# Substitutions in a minibinder against dTDP-4-dehydrorhamnose 3,5-epimerase

Our target is dTDP-4-dehydrorhamnose 3,5-epimerase, an enzyme that helps bacteria make the sugar rhamnose. The site we are looking at is a patch of surface loops bordered by short helical stretches.

Here is the target: MNIEKTFIADLVVLNPSIYNDERGYFFEAYNQSKFNKNGIEYQFIQDNQSFSKRGVIRGLHLQINPFAQAKLVRVLEGEILDVAVDLRKNSPTYGKHFSVVLSSENKKQLMVPHGFAHGFSVLSETASVLYKVDQIYHKESERGIRYDDPILAIDWQINPEEVIVSEKDLILPSLNEVNWSFE

And here is the starting binder, 64 residues long: MSLSDLSRYEELRGRVRFRLFREAWREAHAAHGGDKSPEARREQRREVREALEARLDAALAAEL

Structure prediction before any mutation:
Amino acid sequence: MNIEKTFIADLVVLNPSIYNDERGYFFEAYNQSKFNKNGIEYQFIQDNQSFSKRGVIRGLHLQINPFAQAKLVRVLEGEILDVAVDLRKNSPTYGKHFSVVLSSENKKQLMVPHGFAHGFSVLSETASVLYKVDQIYHKESERGIRYDDPILAIDWQINPEEVIVSEKDLILPSLNEVNWSFE
Amino acid sequence: MSLSDLSRYEELRGRVRFRLFREAWREAHAAHGGDKSPEARREQRREVREALEARLDAALAAEL
């Protein structure tokens, strides 16, 4: 596998080694020993899967300490723009975001560290997204930032008139309204 | 410039950016006759990014 560093420390894109033959393809989507040898040492304990239609945006979500989550994100079918926002209080890239297209075709993964708000937009007609987490869901630790925060100004790469967002995500604060931090 | 003024500027920039996104998407969608194929959507995304890059500085300056 190949690890691409982003301009944000600890946020990396993973490119798998893909083996093709006449039957199709094979790759190791996750291998704990090989990931550990490459400095990805999270102990993933749960897999989450979602299915979404074109125009859907989910996010931006995180859990705060001591229930922080790292997320290893990949696409089983379709294409998404995956987005991570650095919310680590003392980070030199606090409030910056990185985006990458993840798809069943490119097989890329995004390794989202603790302290990042995470979301995605669906670029294809449908998308199935799987992500591994290293911490259980904890409702009281849930935090988030609105997808359309004007300081972040994220380009979700979809027509804004086609956006579909849950009511829960629409009531998330903007970055300048938050009363919490990630230490 | 104060931290409060910097925050107001960043918010203004984001609002201008979102307005330009809406305008550019309408233009690109119309230019493609409402074509929703994956190829047309990829081209529309490219055209929108190019339009934003071309227009953002001037649009922001006009708001100041």

The heart of the site runs from target D148 to E162, mixing acidic side chains with nonpolar ones such as P150, I151 and P160. The binder lays its first helix along this stretch, while its second helix passes target R54 and Q157. All the structures and outcomes we discuss are computed, so treat them as plausible predictions that no experiment has checked.

## E10→Y and W25→S

We begin with E10→Y and W25→S, both in the binder's first helix, and predicted affinity is lower than for the starting design. Originally, E10 rests against target I151, while W25 covers target I158, N159 and P160 and hydrogen bonds to the I158 backbone. This candidate cannot be placed reliably, so we have no new contacts to read. Serine is probably too small to replace the indole ring, but either substitution could be responsible. We keep neither.

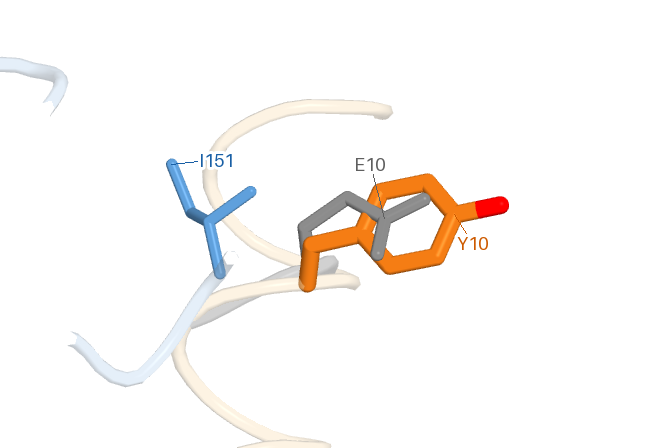
E10→Y is laid onto the earlier pose near target I151, with the old side chain gray, the new one orange and the target blue. Here and below, any dashes link polar atoms that lie close in one sampled model; the text follows the consensus of the predictions, so the two can differ.

## E10→L

With E10→L alone, the modelled interface improves. Leucine meets target I151 just as glutamate does, and binder S7 gains a hydrogen bond to target N176. The likely explanation is that isoleucine offers a charge nothing to pair with, so a hydrocarbon neighbor suits it better. This becomes the best design so far.

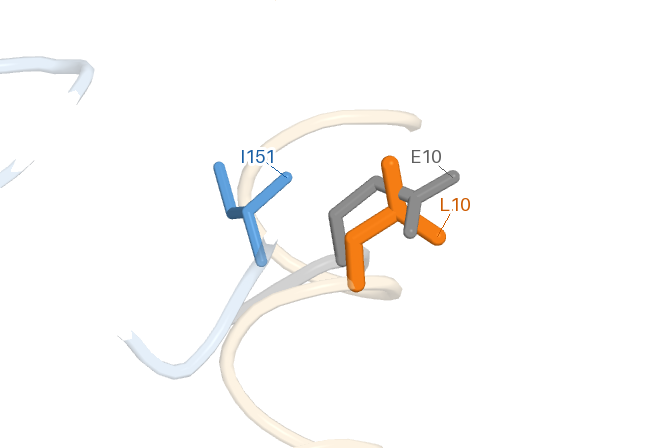
E10→L is shown beside target I151.

## R15→L and F21→N

Now we add R15→L and F21→N in the first helix, and the candidate is predicted to bind much more tightly. Where arginine only grazes target P150, leucine settles against its ring. Meanwhile, the phenylalanine lying against target D155 gives way to an asparagine that just brushes D155 and P160.

Both changes make chemical sense: a nonpolar group covers a proline, and a greasy ring leaves a carboxylate. We cannot divide the credit between them. Both carry forward, even though binder E11 loses its contact with target I151 and its hydrogen bond to N176.

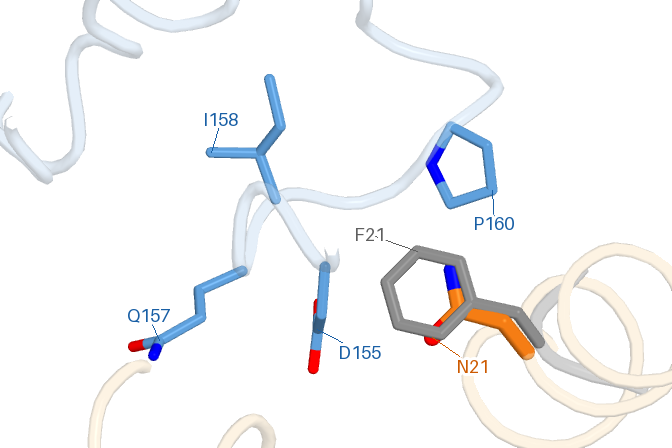
F21→N appears with target D155, Q157, I158 and P160.

## R49→K and L52→V

In the second helix, R49→K and L52→V together give higher predicted affinity. Neither position keeps a lasting contact with the target, before or after, so the contacts do not explain the gain. An effect on how the binder's helices sit together is possible, but that is conjecture. Both substitutions join the best design so far.

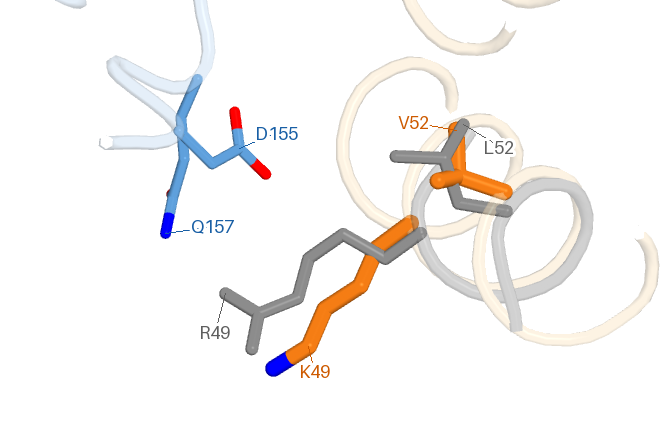
R49→K and L52→V are drawn with target D155 and Q157.

## F18→I

Back in the first helix, the F18→I candidate is predicted to bind more weakly. Phenylalanine spreads across target D148, D149, P150 and A153, whereas isoleucine retains only P150. Both side chains are hydrophobic, so what seems to matter is the reach and flat face of the ring. We keep F18.

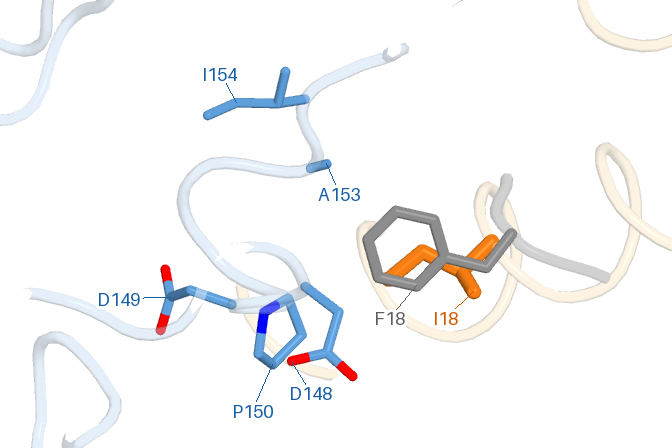
F18→I is shown among target D148, D149, P150, A153 and I154.

## R17→K

Next door, R17→K leaves predicted affinity about where it was. In the best design so far, arginine has only a glancing contact with target A153, and lysine makes a hydrogen bond to that residue's backbone. Such a bond may add little when water competes for the same partners. R17 stays.

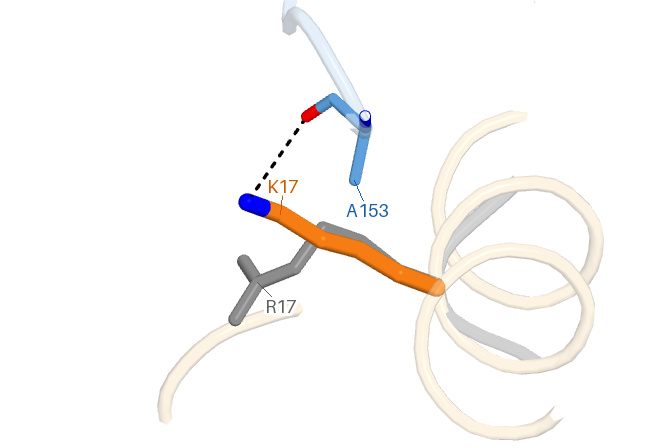
R17→K appears next to target A153.

## R41→L

When we make R41→L in the second helix, the modelled interface improves. Arginine lies against target R54, putting two positive charges close together. Leucine keeps the contact without the charge, so relief of repulsion is a reasonable inference. Binder K36, in the loop between the helices, also gains a salt bridge to target E162. We carry L41 forward.

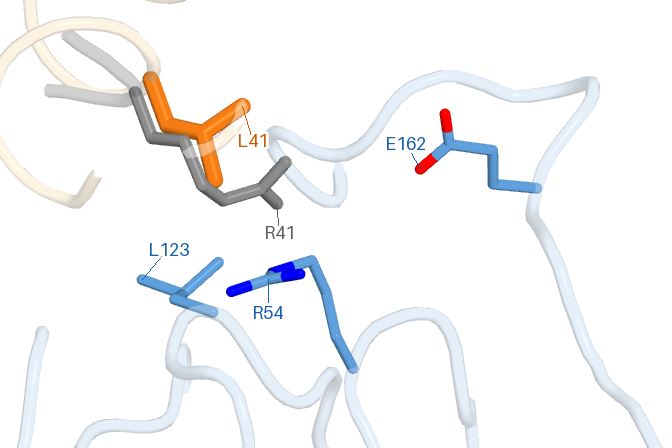
R41→L is drawn with target R54, L123 and E162.

## S7→M

Early in the first helix, S7→M makes no appreciable difference to predicted affinity. Serine skims target I151 and N176, while methionine makes fuller contact with I151. Binder L10 already meets that isoleucine, so perhaps little is left to gain. We stay with serine.

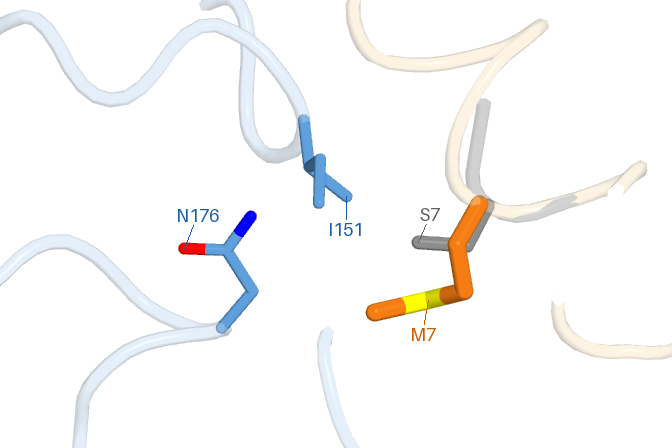
S7→M is shown near target I151 and N176.

## G14→P

With G14→P, in the middle of the first helix, the modelled interface deteriorates sharply. Glycine lies just within reach of target P150 and A153, and the proline candidate has no dependable placement. Proline lacks the amide hydrogen that a helix needs, so it probably distorts this one, and its ring may also crowd the target. G14 remains.

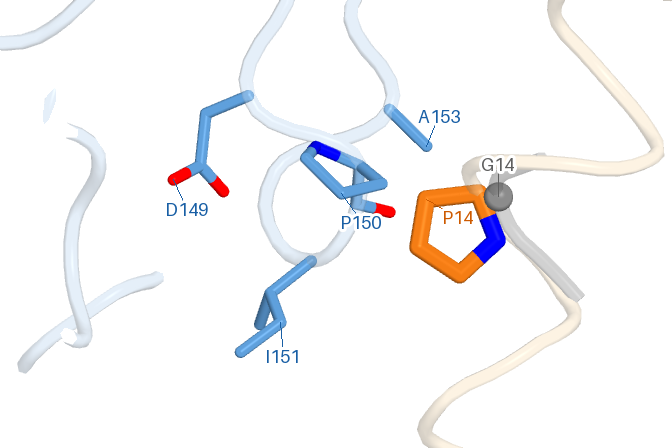
G14→P is laid onto the earlier pose beside target D149, P150, I151 and A153.

## S4→R and L41→M

This candidate combines S4→R, near the binder's amino terminus, with L41→M in the second helix, and it is predicted to bind about as tightly as the best design so far. Position 4 has no persistent target partner as either residue, and methionine gives up leucine's contact with target R54. The pair alone cannot tell us whether both are neutral or their effects cancel. Neither is kept.

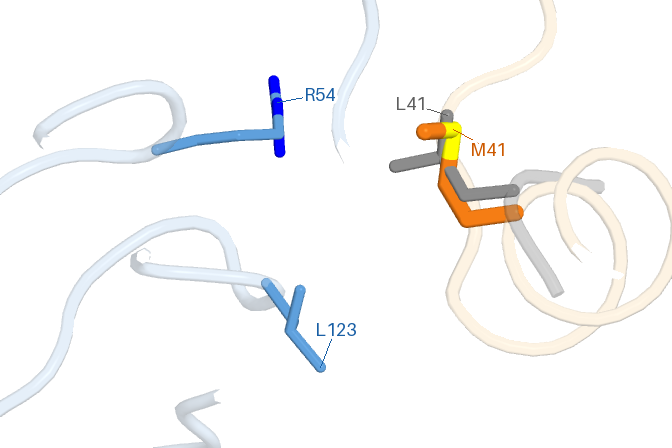
L41→M appears with target R54 and L123.

## L10→D and W25→T

Pair L10→D with W25→T in the first helix, and predicted affinity is far lower. The model finds no trustworthy arrangement of the complex. Aspartate would put a charge where leucine meets target I151, and threonine is unlikely to span target I158 through P160 or reproduce tryptophan's bond to the backbone. Either could hurt, and we retain L10 and W25.

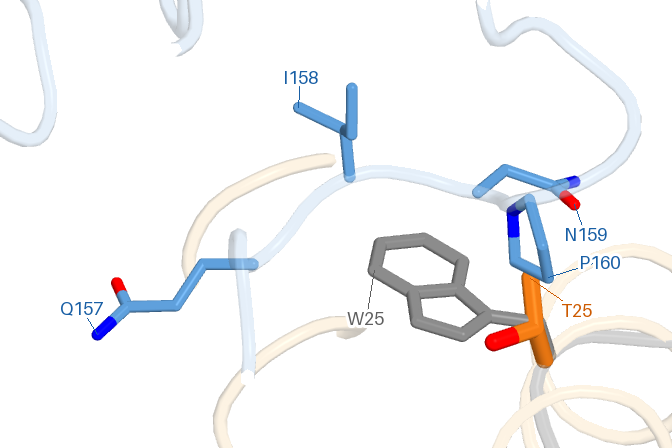
W25→T is laid onto the earlier pose with target Q157, I158, N159 and P160.

## L41→M

On its own, L41→M leaves the modelled interface about as good as before. The contact with target R54 again disappears, while binder K36 gains a backbone hydrogen bond to R54. Since leucine and methionine perform alike, the earlier gain here probably owes more to removing arginine's charge than to leucine's particular fit. L41 stays.

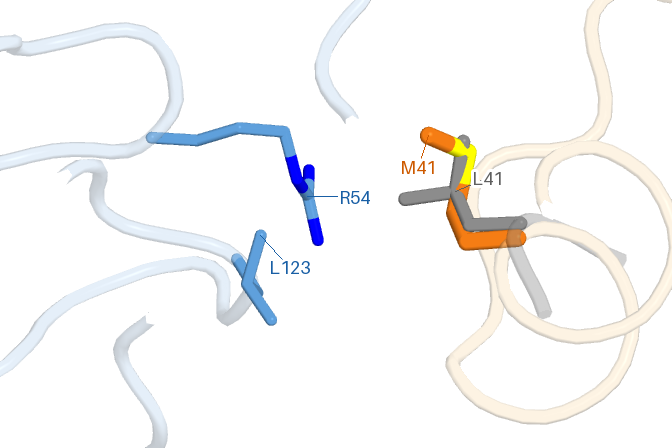
L41→M is shown alongside target R54 and L123.

## L15→V

Predicted affinity holds steady with L15→V in the first helix. Leucine sits against target P150, and the shorter valine hardly reaches it. Close contact here therefore seems dispensable, which cautions us against crediting it for the large gain from R15→L and F21→N. We keep leucine.

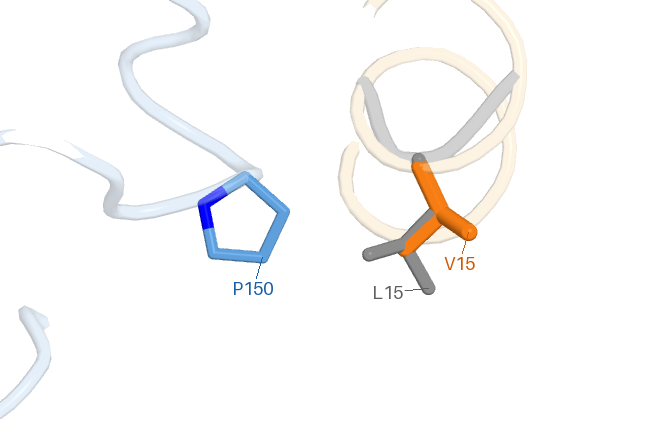
L15→V is drawn beside target P150.

## R22→F

Farther along that helix, R22→F also leaves predicted affinity essentially unchanged. Arginine leans on target P160, and phenylalanine reaches both P160 and E161. Apparently the hydrocarbon stem of arginine serves this proline about as well as an aromatic ring does. R22 remains.

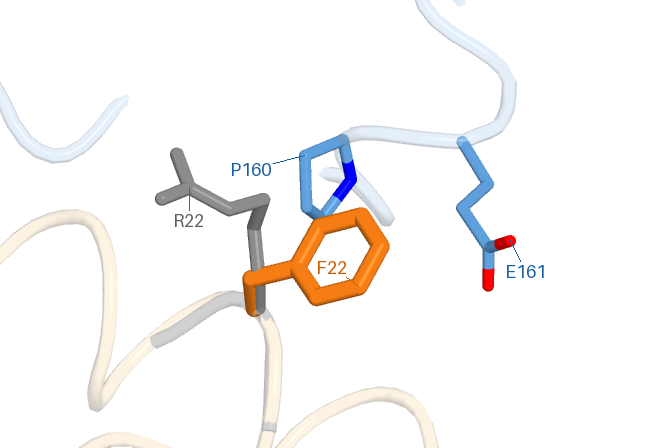
R22→F appears with target P160 and E161.

## F18→D and R22→K

A candidate carrying F18→D and R22→K in the first helix is predicted to bind more weakly. Aspartate trades the ring's broad contact with target D148, D149, P150 and A153 for a faint touch on D148, another acid. Lysine preserves arginine's contact with target P160. Given the F18→I result, position 18 is the likelier cause, although this pair does not isolate it. We take neither.

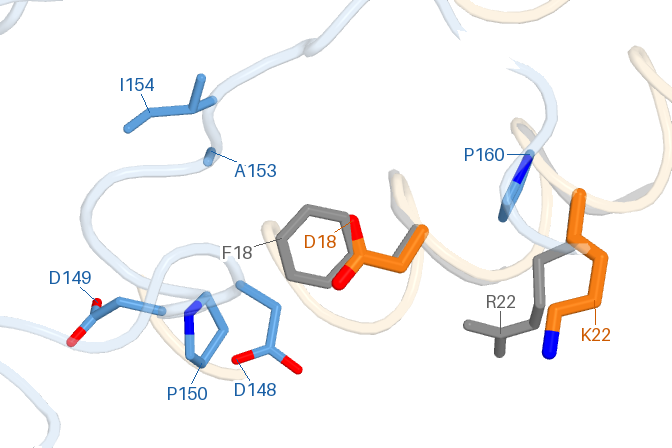
F18→D and R22→K are shown with target D148, D149, P150, A153, I154 and P160.

## E10→L, R15→L, F21→N, R41→L, R49→K and L52→V together

The best design overall carries these six substitutions and is predicted to bind much more tightly than the start.

Its sequence is: MSLSDLSRYLELRGLVRFRLNREAWREAHAAHGGDKSPEALREQRREVKEAVEARLDAALAAEL

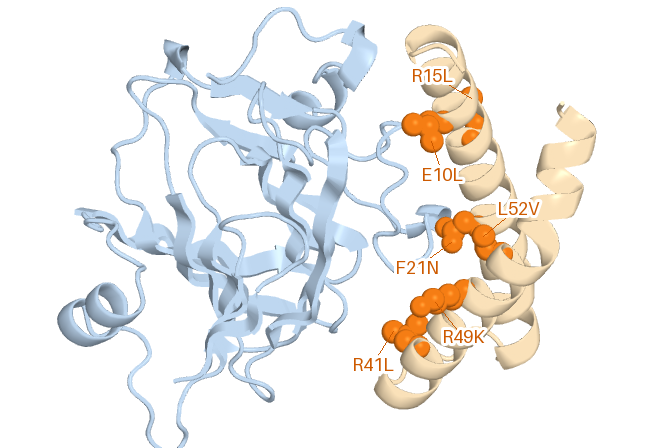
The whole complex shows the target in pale blue and the binder in pale orange, with the substituted side chains as orange spheres.

So what does this target want? The predictions favor a helix that presents nonpolar side chains to the target's loops: leucine at binder position 10 against target I151, and a broad aromatic ring at 18 across target D148, D149, P150 and A153. They also support keeping W25 over target I158 through P160, though it is never changed alone. Binder positions 15 and 22 are more forgiving, accepting leucine or valine and arginine or phenylalanine, respectively. N21, K49 and V52 belong to favorable pairs, with their individual roles unresolved.

Around this center, the model favors an uncharged side chain at binder position 41, near target R54. Binder R26 and K36 form salt bridges with target E161 and E162, and binder R45 hydrogen bonds to the backbone of target L123 and Q157, although no candidate tests these positions. The predictions argue against proline at binder position 14, shrinking the aromatic side chains, an acid facing target I151 or D148, and a positive charge pressed against target R54.